Engineer: The target is a PTS EIIA type-1 domain-containing protein from Bacillota.

Target sequence: MSIFKKFIDKIQDEKKENGDIFAPMDGMVISLKEIEDGVFSEGMLGKGCGMKPSLGEVYAPFDGEVMLITPTKHAIALKNKEGIELLIHVGIDTVKMNGKGFQPLVKEGERVRCGQPIMTFSISEIEEAGYATTTAIIVTNSEKFPNEFVLIKGKRKRQENIMHIS

Starting binder: MIEELKNKEFKVAFSLQRAEGGKYLVYVRDLDNNWYLIELTKKQIRFLRDKYGFSQPGKFLLKDVLKVQ

In silico complex, binder last:
């Protein structure tokens, strides 16, 4: 293989997102245990992480399809071509807000591209109601990907890599 | 009475909120895509995961989950 061909292949490989999950929000990536809710934090729904948002915006973490949006609009699930099923659950106990402060920008069945806005939410309304904005980001079928799980903790912006699973 | 729901098949639709008494509110969806919010204990949630999974096609009969103490 020529050096030119290797360079082209490297560029093409850098565009592949095999098992990569990108930050769905700006904020602080924390471990699953740091959610401290007793169920997400114990891994009962799958492997994943938490995120403390700095802005009230949610973006698609990969190219994929919207699988569901809860009636109370605080949670959205997505699936990509590799079959990774990802739940984004904004806030803790926020089902009790009955949709107040949440605005989906997409609907069930819609295809989305990585970095596409999919929901907005009001940090101030959530906090004024007495709830944390800490967000759970869970691979709900993580048992189908037993080979590798990598988490990048710390400050992340949307579309930066936060997790890899395979 | 909610006896008809006990014999109905559901899928977990992934929402979790703490409730009083060590229980959690969980969204489930019937096969006609109607939403229900039910109270489950941590043991019942573990039973759902272990027996049925949370991924497709994780279907469960509600009475089987409610029997878990």

All structures and mutation effects here come from computational prediction, not measurement.

The first trial combines S15P and L16T in the binder's first strand. Is this variant expected to keep, gain or lose binding?

Analyst: It is likely to gain binding, and becomes the running best. Before, S15 hydrogen bonds to target H74, while L16 lies against target V39 and F40. Afterward the roles are roughly exchanged: P15 rests on target V39 and L45, and T16 hydrogen bonds to target H74 and H89 and touches V95. Binder R18 loses its hold on target D93. The new arrangement may match the hydrophobic patch and histidines better, but neither mutation can be credited alone.

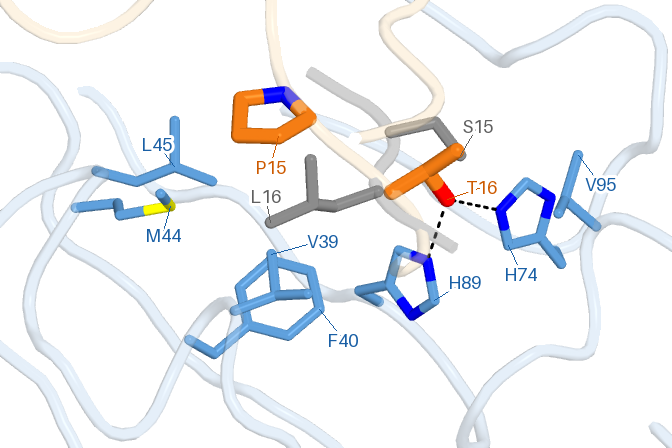
S15P and L16T, with old side chains gray, new ones orange, and target residues including V39, L45, H74 and H89 blue. Throughout, dashed lines are the polar contacts of just the one model drawn; the text counts only contacts that most of the models share.

Engineer: Does R29K, in the second strand, compromise recognition of the target?

Analyst: Yes, predicted recognition is weaker, so R29 stays. Both arginine and lysine form a salt bridge with target E108, so the contacts do not explain the difference.

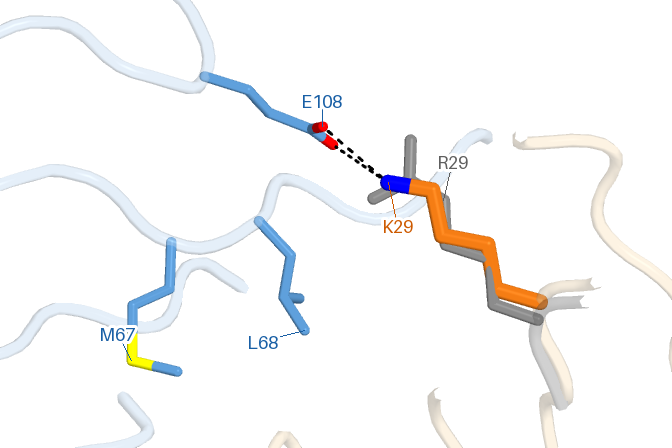
R29K with target M67, L68 and E108.

Engineer: How should L37R, in the third strand, rank against the running best?

Analyst: Far below it in predicted binding. Either side chain only grazes target V95, but with arginine, binder T16 loses its contacts with target H74, H89 and V95. A long, charged residue here may disturb how the first strand sits.

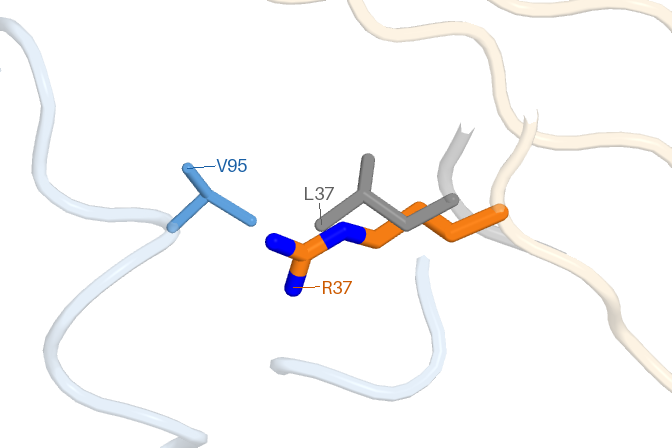
L37R with target V95.

Engineer: Would Q17E, in the first strand, keep, gain or lose binding?

Analyst: It is likely to lose binding. Q17 lies against target D93, V95 and K96. Glutamate adds a hydrogen bond to target H89, but leaves K96 and brings a negative charge close to D93. That repulsion plausibly outweighs the new bond.

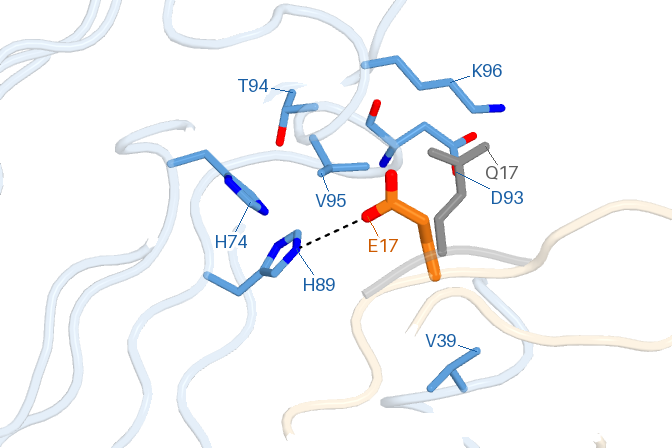
Q17E with target H89, D93, V95 and K96.

Engineer: Does L25Y, in the second strand, compromise recognition?

Analyst: Yes, severely, according to the prediction. L25 has no consistent contact with the target, and tyrosine only brushes target V95 and K96, while binder Q17 gains a hydrogen bond to the backbone of target D93. These contacts do not account for the loss, though the larger ring may be hard to accommodate.

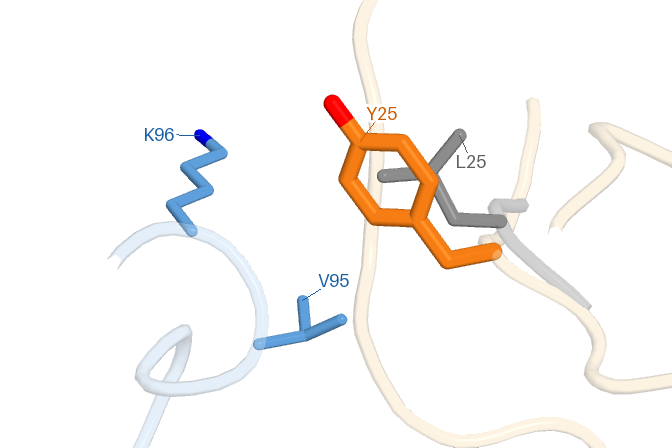
L25Y with target V95 and K96.

Engineer: Where does T16Y rank against the running best?

Analyst: Far below it in modelled binding. Tyrosine lies against target V39 and F40, as the starting leucine does, and gives up threonine's hydrogen bonds to target H74 and H89. Contacts gained elsewhere do not compensate. This suggests that a small polar residue able to engage the histidines suits the site better than a bulky one.

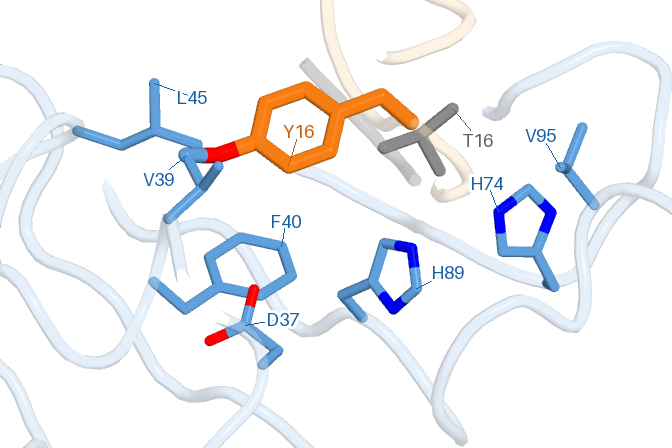
T16Y with target V39, F40, H74 and H89.

Engineer: Is V12T, in the first strand, expected to keep, gain or lose binding?

Analyst: It is likely to keep it, and is not carried forward. Valine and threonine have similar branched shapes and both merely skim target L68, which may be why the hydroxyl matters little.

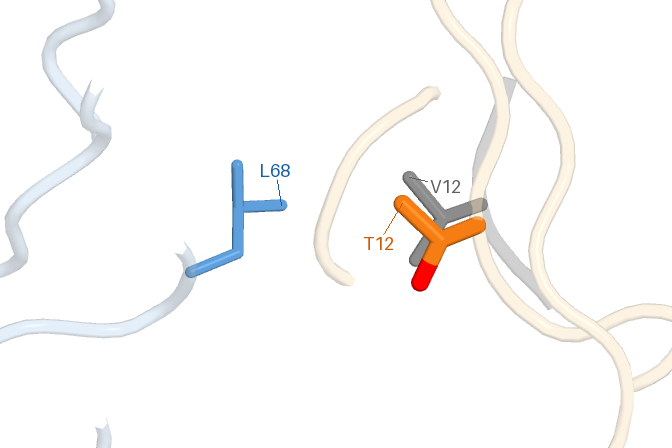
V12T with target L68.

Engineer: Does Y27F, in the second strand, compromise recognition?

Analyst: No, predicted recognition is about the same, and Y27 stays. Removing the hydroxyl costs a hydrogen bond to target T72, but the ring still sits against target T70, P71 and V95. The ring appears to be the more important part.

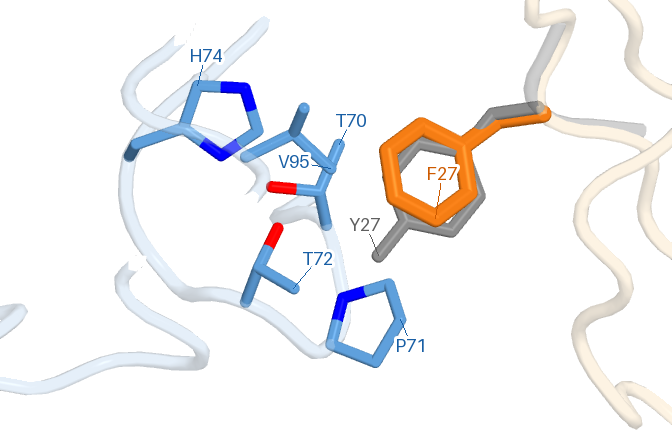
Y27F with target T70, P71, T72, H74 and V95.

Engineer: How should F14Q, in the first strand, be ranked?

Analyst: Below the running best in predicted binding. F14 covers a largely hydrophobic patch of target L45, L68, T70 and L87. Glutamine retains only L87, and binder W35 loses contact with target L68. A polar amide seems a poor partner for these leucines.

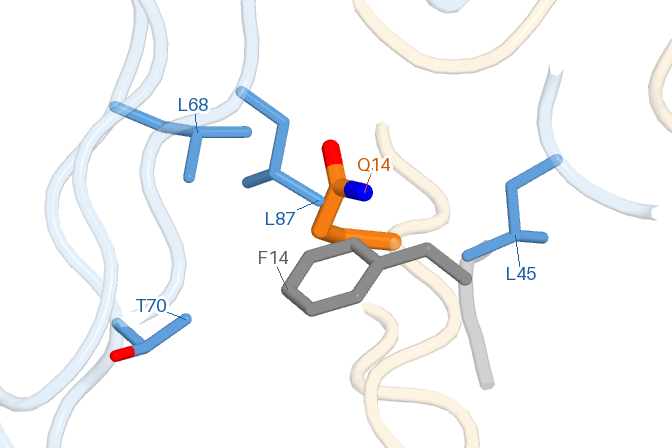
F14Q with target L45, L68, T70 and L87.

Engineer: Would P57E, in a binder loop, keep, gain or lose binding?

Analyst: It is likely to gain binding, and joins the running best. Proline makes no lasting target contact, whereas glutamate forms salt bridges with target K79 and K144. It also approaches the negatively charged target E85, but attraction to the lysines apparently outweighs that cost.

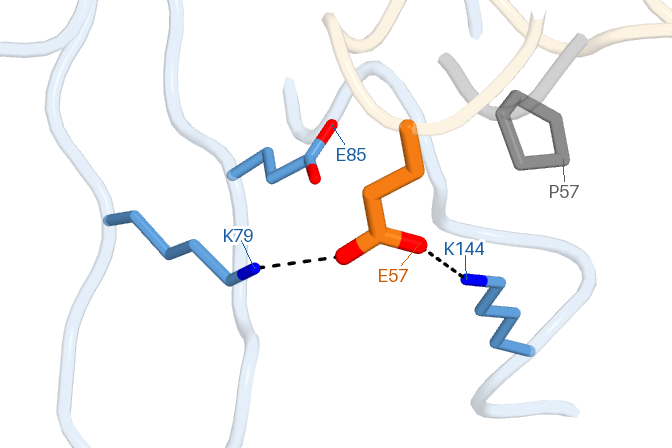
P57E with target K79, E85 and K144.

Engineer: Does F14K compromise recognition?

Analyst: Yes, predicted recognition falls sharply. Where phenylalanine covers the leucine patch, lysine makes only glancing contact with target L68 and T140. Binder P15 also loses target V39, and binder E57 loses its salt bridge to target K79. Burying a charge against hydrophobic residues is costly, which may unsettle the wider interface.

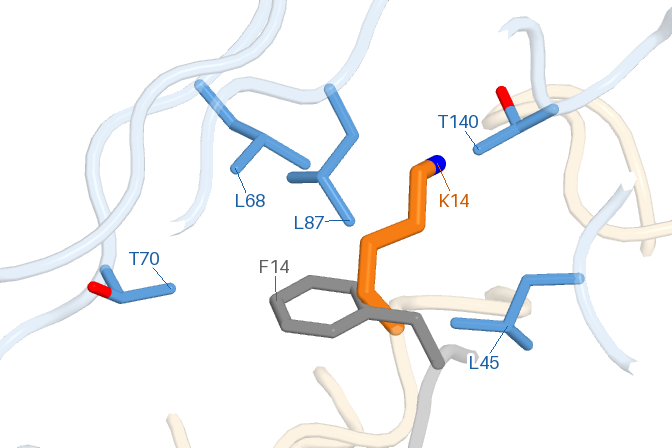
F14K with target L45, L68, T70, L87 and T140.

Engineer: And how does F14I rank?

Analyst: Above the running best in predicted binding, so it is carried forward. Isoleucine keeps target L68 and L87 but not L45 or T70. Binder Q17 gains a hydrogen bond to the backbone of target K96, and the backbone of binder R18 bonds to target D93, although several contacts with target M44 disappear. A smaller residue that is still hydrophobic may let the strand settle better.

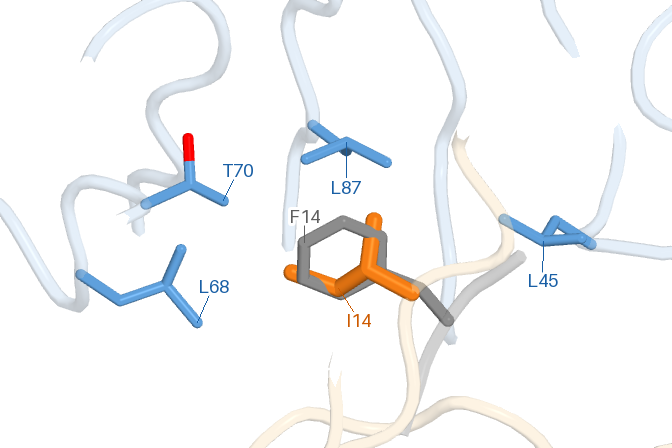
F14I with target L45, L68, T70 and L87.

Engineer: Is R49L, in the second helix, expected to keep, gain or lose binding?

Analyst: It is likely to lose binding. Arginine rests on target M44, and leucine reaches both M44 and L45. Elsewhere, binder R46 gains a salt bridge with target E42, but binder S55 loses its hydrogen bond to target E85 and binder F54 leaves target M44. The gains along the helix may come at the loop's expense.

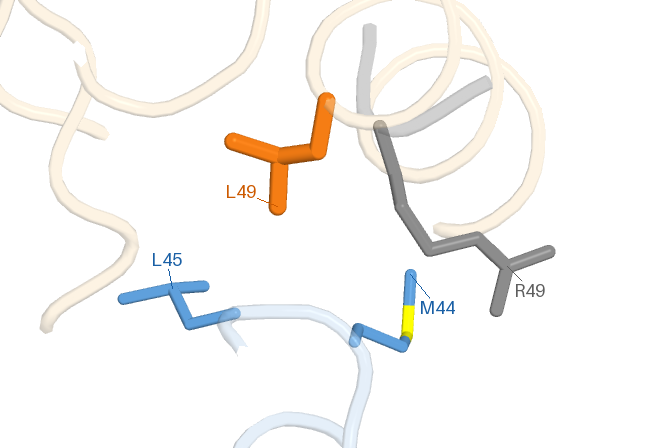
R49L with target M44 and L45.

Engineer: Does S55E, in the binder's loop, compromise recognition?

Analyst: Yes, the predicted loss is large. Serine hydrogen bonds to target E85, and glutamate replaces that bond with a like charge nearby. It does touch target N141 and form a salt bridge with K144, but binder R18 loses its salt bridge to target D93. With binder E57 already near target E85, another acid is probably too much.

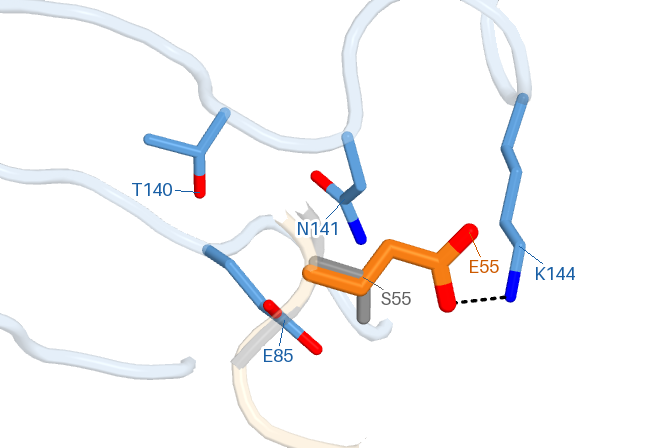
S55E with target E85, T140, N141 and K144.

Engineer: How should Q17G rank against the running best?

Analyst: Above it in predicted binding, and it is adopted. Glycine gives up most of glutamine's contact with target D93, V95 and K96, but other binder residues engage: R18 makes a backbone hydrogen bond to target K96, L25 meets that same lysine, and L37 meets target V95. Removing the side chain may allow a closer approach, which would also fit the poor results with larger residues at binder positions 25 and 37.

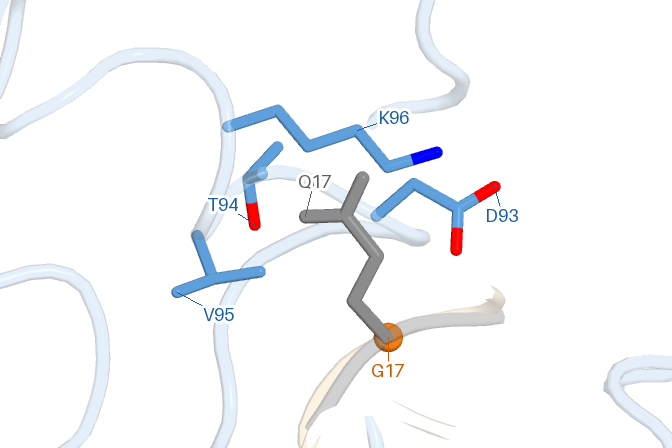
Q17G with target D93, T94, V95 and K96.

Engineer: Would Y24W, in the second strand, keep, gain or lose binding?

Analyst: It is likely to keep it, and Y24 stays. Both rings lie against target V39. Tryptophan also reaches target D37, but this extra contact with an acidic residue brings no evident benefit.

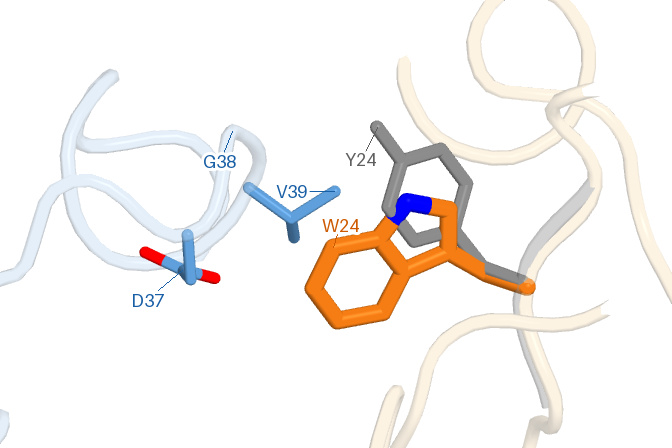
Y24W with target D37, G38 and V39.

Engineer: Does K42Y, in the second helix, compromise recognition?

Analyst: No, predicted recognition is essentially unaffected, and K42 stays. Tyrosine loses lysine's salt bridge with target E42 and its hydrogen bond to the backbone of target G38, but preserves contact with M44. Those polar links may contribute little, perhaps because water competes for them.

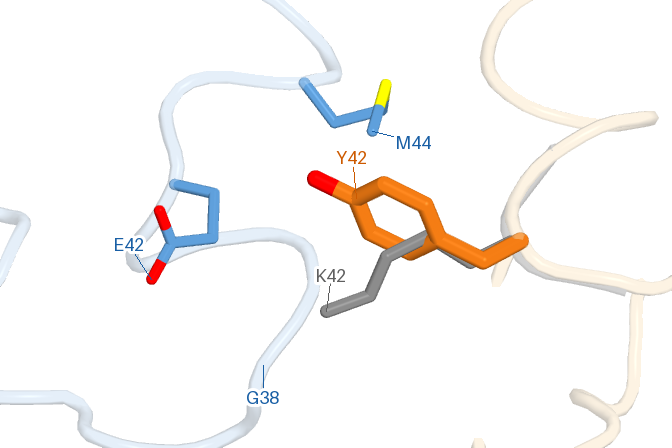
K42Y with target G38, E42 and M44.

Engineer: Which design is best overall?

Analyst: The one carrying F14I, S15P, L16T, Q17G and P57E. It ranks far above the start in predicted binding, and its interface is modelled with confidence.

Final binder: MIEELKNKEFKVAIPTGRAEGGKYLVYVRDLDNNWYLIELTKKQIRFLRDKYGFSQEGKFLLKDVLKVQ

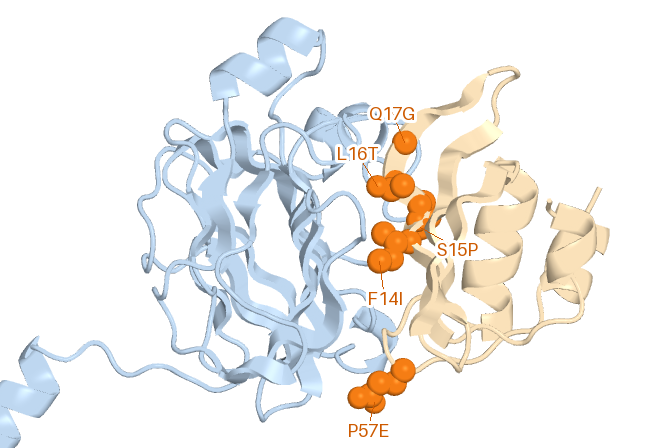
The final complex, with the target pale blue, the binder pale orange, and side chains that differ from the start as orange spheres.

Engineer: What does this target want from a binder?

Analyst: The predictions favor a compact first strand: a hydrophobic residue at binder position 14, preferably isoleucine, against target L68 and L87; the P15 and T16 pair, meeting target V39 and L45 and bonding to H74 and H89; and glycine at 17, which seems to let binder R18, L25 and L37 reach the target's D93 to K96 segment.

Around that strand, they favor an aromatic ring at binder position 27 against target T70 and P71, arginine at 29 by target E108 and at 49 by target M44, serine at 55 bonding to target E85, and glutamate at 57 by target K79. Binder positions 12, 24 and 42 tolerate the substitutions tried.

They disfavor polar or charged residues at binder position 14, the bulkier replacements tried at 16, 25 and 37, and acids at 17 or 55, which face the target's own D93 and E85.